# Reshaping a minibinder against a nucleoside/nucleotide kinase family protein

The binder covered a surface of loops and helices on a nucleoside/nucleotide kinase family protein from the Terrabacteria group. Leucine, proline and tryptophan side chains lay there among charged ones, offering both nonpolar packing and salt bridges.

Target sequence: MGRVEQHLGGSDADAVVRSLADELLAALDASSGRFLLGITGPPGAGKSTLAGALAAAVGERCGAGVVVVAPLDGFHLSNETLDRLGLRSVKGAPRTFDAAAFAGSLRRLREEPPSTLLWPDFDRVAEATVPDAIPICPESRLVITEGNYLLLDQPWWREVRGLLDQVWYVDAPRDVLRRRLIERQIAGGRREEDAVRHVDESDLPNAELVARTRALADRVIRP

Starting binder, 64 residues: MFTIDDMSPEAQREFLRLLDRARRSEGYERTALRYEMEFLALANGATDEDFYHLMLEFEAERAR

Backbone model:
């Protein structure tokens, strides 16, 4: 499968989403099974926005129950666990997620389609996982999982790519990522100095790590 | 290659106890037990790659 680059800018964004949705619908028509799409890319790139737009476009055509978004964010390790491991200061890094549980849940989606699987989500205000938040029903033919590390070659993450039918990479310029991430931190209540430090010392290093996986994606999407 | 024998005898016993409990557990309890096992292995000189490899080996033994 060759890599394809597409841009999500300007007035053409809706047309690009519709075109991508058409491709997903064609893939669903070609198979009787479940299609697992990964949307990856650095923090701040717009992964959640694309995942939501695709889910809406597919759901509009085929019914809302046919597609579901299953985010990585619900697999954050608890702050208590991070403190025990000495990893609290790097929350958001690959080791601060339960990658083994994430890979295991993807494996269940591929192998256990007849039953409803409950997928976790993440509460940004509480900074905590919400267990069993997202039902993935047997009729869900398209599952879109989105997260930073879907193509990473590290323990447990290494298993993820083989569980997905395709992985798309959402790209954005570094300066755009930095501005968005700082604004997000400030909007979440951080002081500006702390927000800048967190972004420069944690989010951007994580973005650089993720950027190294870009070449492994089946498609690159640029805003 | 790091193996369970590289841990102290006390850590070996605790690791195997946690493994047995994890195998009988599901969901968040299994996840919590896996973190306890990882913490124990790291405290005994394993890297995260070593722990990953060790867990894969125990899964292979179970499947035999």
């Amino acid at each position: 499968m060759g890599r394809v680059e597409q841009h999500l800018g300007g007035s053409d964004a809706d047309a690009v989403v519709r075109s991508l949705a058409d491709e997903l619908l064609a893939a669903l028509d070609a198979s009787s099974g479940r299609f697992l799409l990964g949307i990856t890319g650095p923090p701040g790139a717009g992964k959640s926005t694309l995942a939501g737009a695709l889910a809406a476009a597919v759901g509009e055509r085929c019914g809302a129950g046919v597609v579901v978004v299953a985010p990585l964010d619900g697999f954050h390790l608890s702050n208590e666990t991070l403190d025990r491991l000495g990893l609290r200061s790097v929350k958001g890094a690959p080791r601060t997620f339960d990658a083994a549980a994430f890979a295991g849940s993807l494996r269940r989606l591929r192998e256990e389609p007849p039953s409803t699987l409950l997928w976790p989500d993440f509460d940004r205000v509480a900074e905590a996982t919400v267990p069993d938040a997202i039902p993935i029903c047997p009729e869900s033919r398209l599952v879109i999982t989105e997260g930073n590390y879907l193509l990473l070659d590290q323990p447990w993450w290494r298993e993820v790519r083989g569980l997905l039918d395709q992985v798309w990479y959402v790209d954005a310029p570094r300066d755009v990522l930095r501005r968005r991430l700082i604004e997000r931190q400030i909007a979440g209540g951080r002081r500006e100095e702390d927000a800048v430090r967190h972004v420069d010392e944690s989010d951007l290093p994580n973005a650089e790590l993720v950027a190294r996986t870009r070449a492994l994606a089946d498609r690159v999407i640029r805003p | 290659m790091f193996t369970i024998d590289d841990m102290s005898p006390e850590a070996q016993r605790e690791f195997l106890r946690l493994l047995d409990r994890a195998r009988r557990s599901e969901g968040y309890e299994r996840t919590a037990l896996r973190y306890e096992m990882e913490f124990l292995a790291l405290a005994n000189g394993a890297t995260d790659e070593d722990f990953y490899h060790l867990m894969l080996e125990f899964e292979a033994e179970r499947a035999r």

Binder helix 2 met target Leu77, Thr81, Leu85, Asp98, Ala100 and Pro131, while helix 3 met target Pro155, Trp156, Arg158 and Glu159. Throughout, residues numbered up to 64 belong to the binder, and higher numbers to the target.

Every structure and every effect on binding described here came from computation, not experiment. Each candidate was built from and compared with the reference, the best design up to that point.

## 1. T31N and F39V

In this model, T31N with F39V appeared to leave the binder worse at binding the target. On helix 2, Thr31 had rested against target Asp98 and Phe39 against Leu85. The candidate had no reliable pose, so the loss could not be traced to either substitution.

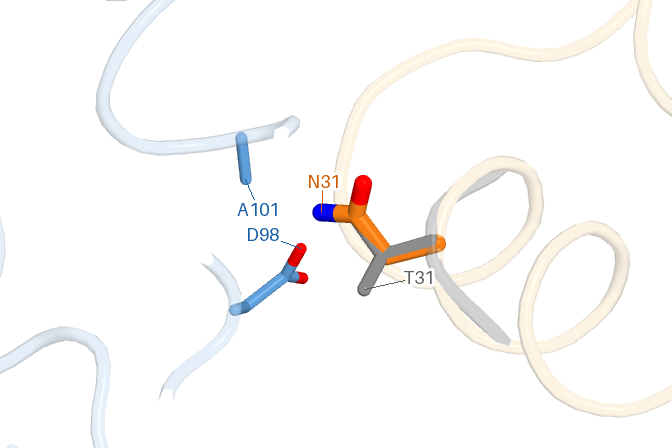
T31N overlaid on the earlier pose near target Asp98 and Ala101, with the old side chain gray, the new one orange and target residues blue. Dashes in these pictures mark polar contacts in a single prediction; the description keeps to bonds found in a majority of the models.

## 2. E36D and E49S

With E36D and E49S in place, predicted binding fell. Glu36 had only grazed target Arg84, but Glu49 on helix 3 had contacted Pro155 and formed a salt bridge with Arg158. Short, neutral serine cannot supply that bridge, a plausible cost, although no dependable pose emerged to check it.

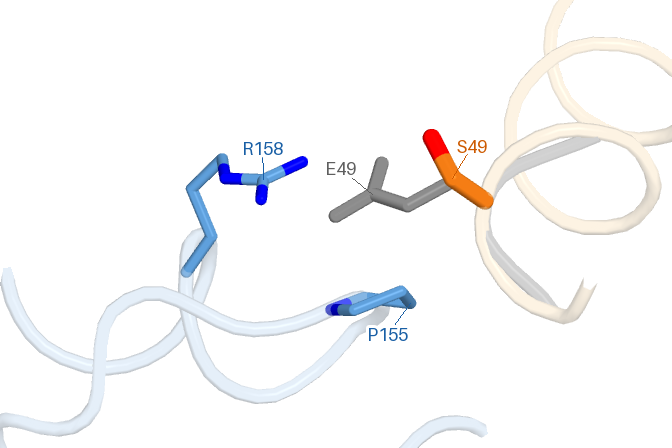
E49S overlaid on the earlier pose, with target Pro155 and Arg158.

## 3. E38R

Computed for E38R: weaker binding to the target. Glu38 on helix 2 had made no consistent target contact, and the candidate could not be placed with confidence. The contacts therefore did not explain the cost of this charge reversal.

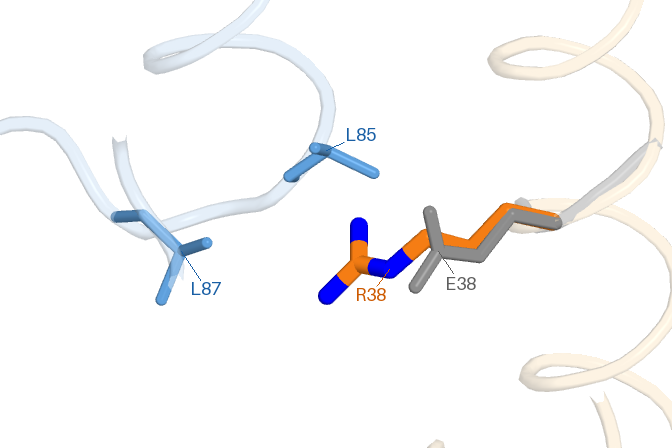
E38R overlaid on the earlier pose, with target Leu85 and Leu87.

## 4. L56K

Provided L56K was present, the binder's hold on the target was predicted to tighten. Leu56 on helix 3 had scarcely reached target Glu159, whereas lysine formed a salt bridge with it and lay against Trp156. Lysine's long nonpolar stem and charged tip suit such neighbors, and apparently outweighed repulsion from nearby Arg107. This candidate became the reference.

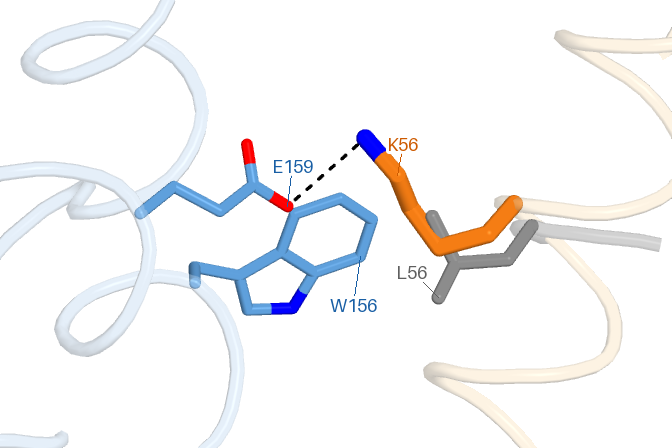
L56K beside target Trp156 and Glu159.

## 5. Y28R, T31D and L40I

In this model, Y28R, T31D and L40I together left the binder far worse at binding, with no trustworthy pose. Tyr28 had brushed target Ser78 and Thr81, and Leu40 had lacked a stable contact. Thr31 had hydrogen-bonded to Asp98, so an aspartate there may have set two negative charges against each other. The reference kept only L56K.

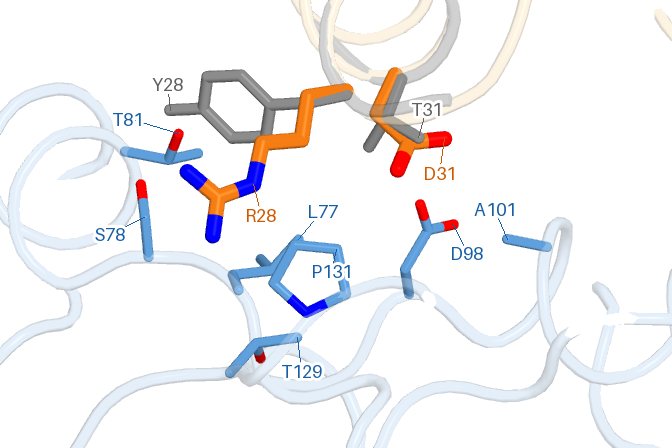
Y28R and T31D overlaid on the earlier pose, with target residues including Ser78, Thr81 and Asp98.

## 6. D48R and Y52A

With D48R and Y52A in place, modelled binding fell sharply, and the pose became uncertain. Tyr52 had lain against target Pro155, Trp156 and Glu159 and hydrogen-bonded to Glu159, none of which alanine is likely to reproduce. Asp48 had lightly touched Arg95 and Pro155, so arginine there might also have met repulsion.

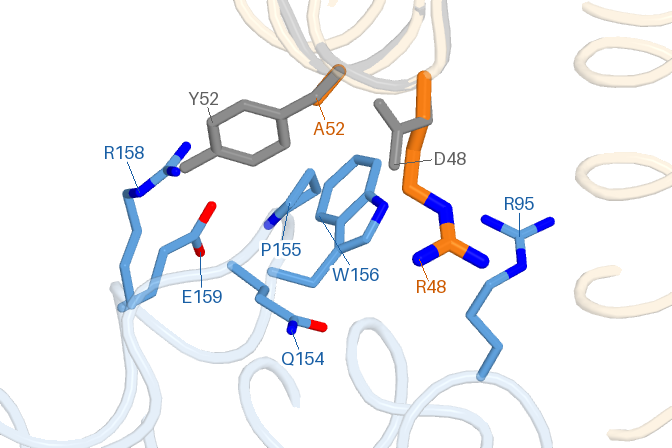
Y52A and D48R overlaid on the earlier pose, with target residues including Arg95, Pro155, Trp156 and Glu159.

## 7. T31N

Computed for T31N alone: weaker binding. Like threonine, the asparagine packed against target Asp98 and hydrogen-bonded to it, so the contacts offered no explanation for the decline.

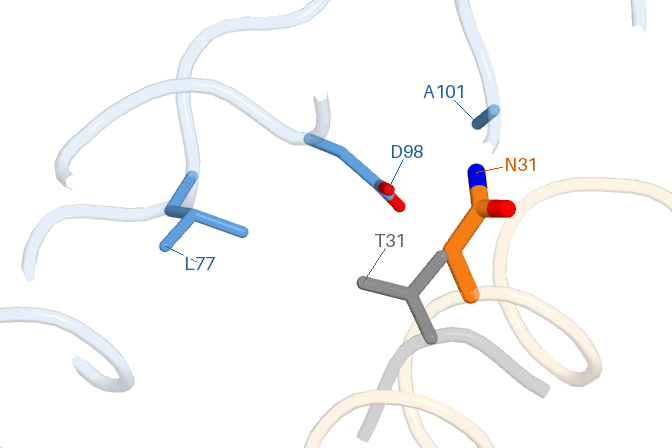
T31N with target Leu77, Asp98 and Ala101.

## 8. R34Y and E36Q

When R34Y and E36Q were present, the binder's hold was predicted to loosen greatly. Arg34 had formed a salt bridge with target Asp98 and leaned on Ala100 and Trp156, while Glu36 had no regular partner. Losing the positive charge was the likelier cause, but the new pose was too uncertain to confirm it.

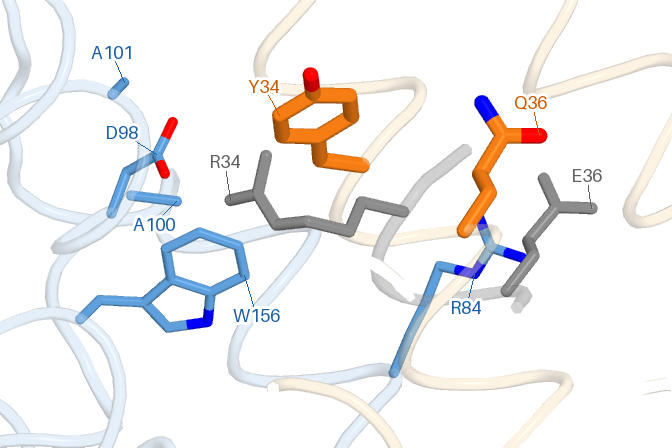
R34Y and E36Q with target residues including Arg84, Asp98, Ala100 and Trp156.

## 9. Y28F and E38I

In this model, Y28F with E38I appeared to leave the binder much worse at binding. In the reference, Tyr28 skimmed target Ser78 and Thr81, and Glu38 now formed a salt bridge with Arg95. Both substitutions removed polar groups, but without a credible pose their separate effects remained unknown.

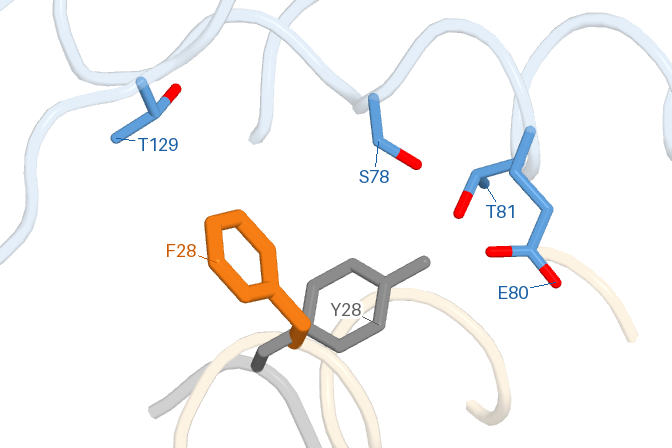
Y28F with target Ser78, Glu80, Thr81 and Thr129.

## 10. E38R

With E38R in place, this time alongside Lys56, predicted binding fell and the pose was again unresolved. Arginine replaced the salt-bridge partner of target Arg95 with a like charge. That may have contributed, but candidate 3 had declined with no such bridge to lose.

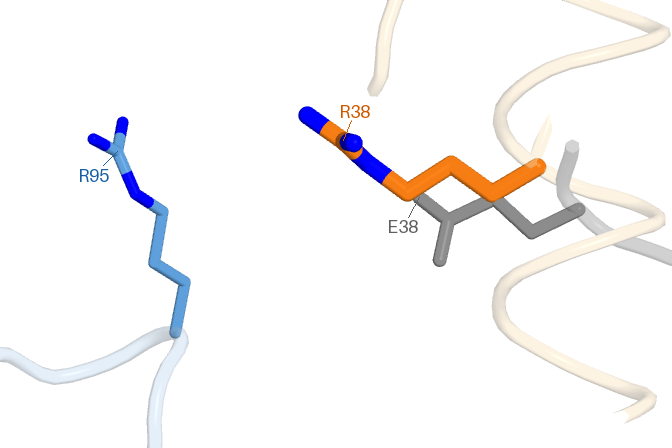
E38R with target Arg95.

## 11. Y35Q and F39W

Computed for Y35Q with F39W: far weaker binding, and no convincing pose. Tyr35 had sat against target Leu77 and Leu85, while Phe39 had just reached Leu85. Lost packing or crowding by the bulkier tryptophan could have been responsible.

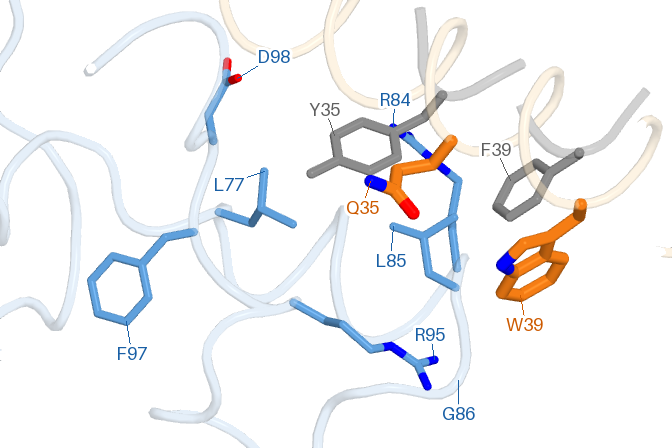
Y35Q and F39W with target residues including Leu77, Arg84 and Leu85.

## 12. Y28N, F39V and A43G

Provided Y28N, F39V and A43G were present, the binder's hold was predicted to tighten greatly. Where Tyr28 had made only glancing contact, asparagine packed against target Leu77 and Thr81 and hydrogen-bonded to Thr81 and to the side chain and backbone of Ser78. Val39 gave up a faint contact with Leu85, and position 43 had no steady partner before or after.

Elsewhere, binder Glu29 gained a salt bridge with Arg84, Ala32 met the same arginine, and Tyr35 reached Leu87. Smaller side chains may have let helix 2 settle more closely, though no single substitution could be credited. All three entered the reference.

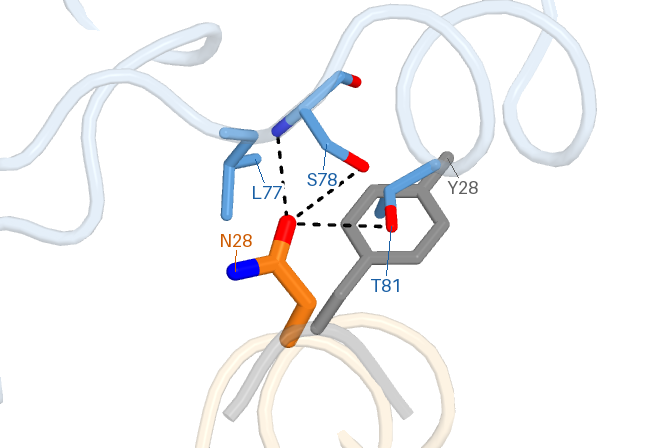
Y28N with target Leu77, Ser78 and Thr81, the old binder overlaid on the new pose.

## 13. Y35L and E38R

In this model, Y35L with E38R appeared to leave the binder better at binding, in a shifted pose. Tyr35 had contacted target Leu85, Leu87 and Arg95, hydrogen-bonding to the Arg95 backbone; leucine met Leu77 instead. Arg38 lost glutamate's salt bridge with Arg95 and sat near its like charge, but took over the backbone hydrogen bond and the packing against Leu85.

Binder Arg34 gained contact with Ala100, and Val39 with Arg84 and Leu85, while Asn28 let go of Leu77 and Ser78. Since E38R alone had twice lowered predicted binding, arginine perhaps needed the room that tyrosine vacated, or the changes from candidate 12. The pair was carried forward.

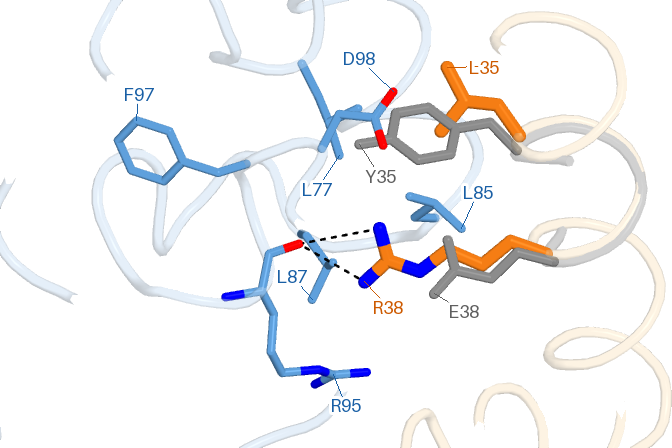
Y35L and E38R with target residues including Leu77, Leu85 and Arg95, the old binder overlaid on the new pose.

## 14. N28L, R34A and E36H

With N28L, R34A and E36H in place, computed binding fell. Neither residue at position 28 had a lasting contact. Ala34 lost arginine's salt bridge with target Asp98 and its contact with Ala100, and His36 only grazed Arg84, with which Glu36 had by now formed a bridge. These losses probably explained the decline.

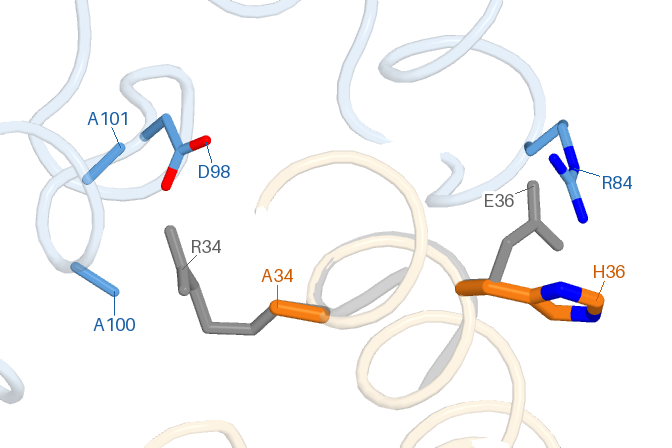
R34A and E36H with target Arg84, Asp98, Ala100 and Ala101.

## 15. T31N and L35N

Computed for T31N with L35N: tighter binding. Thr31 had been in marginal contact with target Asp98 and Ala101, and Asn31 packed against Ala101. Asn35 traded leucine's contact with Leu77 for a hydrogen bond to Asp98, a natural pairing of amide and carboxylate. T31N had been unfavorable in candidate 7, so its partner or the shifted pose may have mattered. Both substitutions joined the reference.

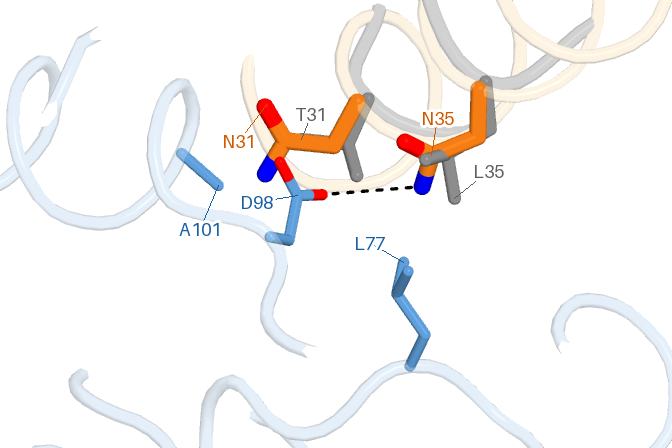
L35N and T31N with target Leu77, Asp98 and Ala101.

## 16. E36R

When E36R was present, the binder's hold was predicted to stay about the same. Glu36's salt bridge with target Arg84 disappeared, and arginine found no stable partner. That bridge thus seemed dispensable, pointing toward R34A as the likelier cost in candidate 14. The reference was unchanged.

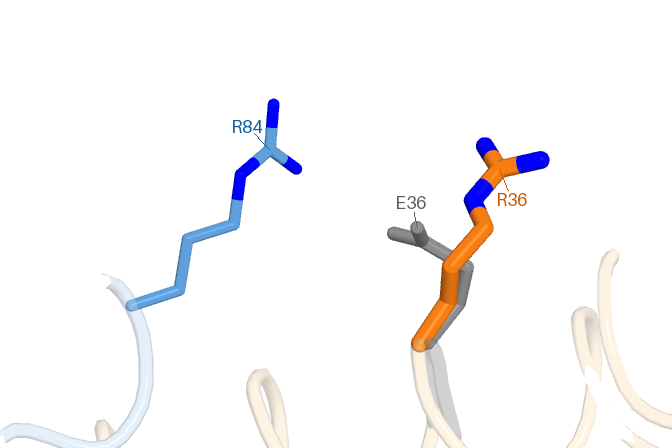
E36R with target Arg84.

## 17. E36V, L42K and Y52F

In this model, E36V, L42K and Y52F left the binder far worse at binding, without a secure pose. Valine could not keep Glu36's bridge with target Arg84, but that seemed minor after candidate 16. Leu42 had brushed Leu85 and Arg95, where lysine might be repelled. Tyr52 had packed against Pro155, Trp156, Arg158 and Glu159, and phenylalanine lacks the hydroxyl for hydrogen-bonding to Glu159. Either change could have mattered.

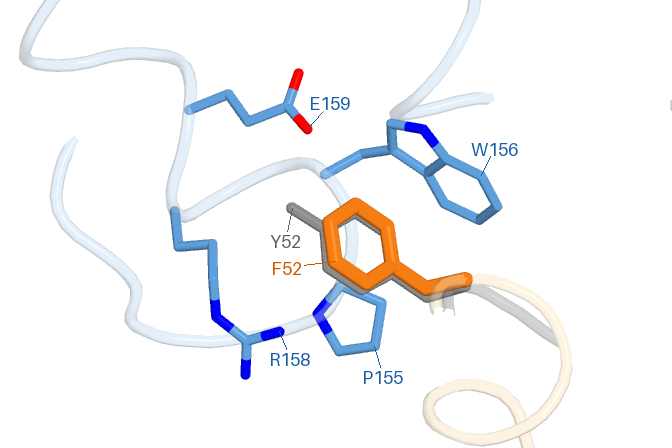
Y52F overlaid on the earlier pose, with target Pro155, Trp156, Arg158 and Glu159.

## What the predictions favored

The best design was candidate 15, carrying Y28N, T31N, Y35N, E38R, F39V, A43G and L56K. It had a confidently modelled interface and far stronger predicted binding than the start.

Final sequence: MFTIDDMSPEAQREFLRLLDRARRSEGNERNALRNEMRVLALGNGATDEDFYHLMKEFEAERAR

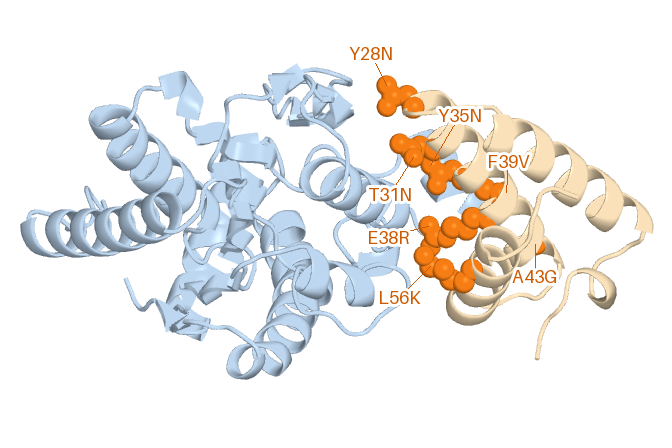
The final complex, with the target pale blue, the binder pale orange and side chains that differ from the start as orange spheres.

On helix 3, the predictions favored large side chains around target Trp156, supplied by Phe51, Tyr52 and Met55. Tyr52 also hydrogen-bonded to Glu159. Complementary charges surrounded this patch: Lys56 with Glu159, Glu49 with Arg158, and Asp48 with Arg95.

On helix 2, they favored Arg34 and a hydrogen-bond donor at position 35, both facing target Asp98. Compact side chains flanked these, with Asn28 bonding to Asp132, Asn31 against Ala101, and Val39 against Arg84 and Leu85. Arg38 reached Leu85 and the Arg95 backbone, but was favored only after its neighbors had changed. Position 36 tolerated either charge.

The predictions argued against replacing Arg34, Glu49 or Tyr52, placing an acid at position 31 beside Asp98, or enlarging position 39. Each of these was tested only alongside other substitutions, so the warnings remained inferences.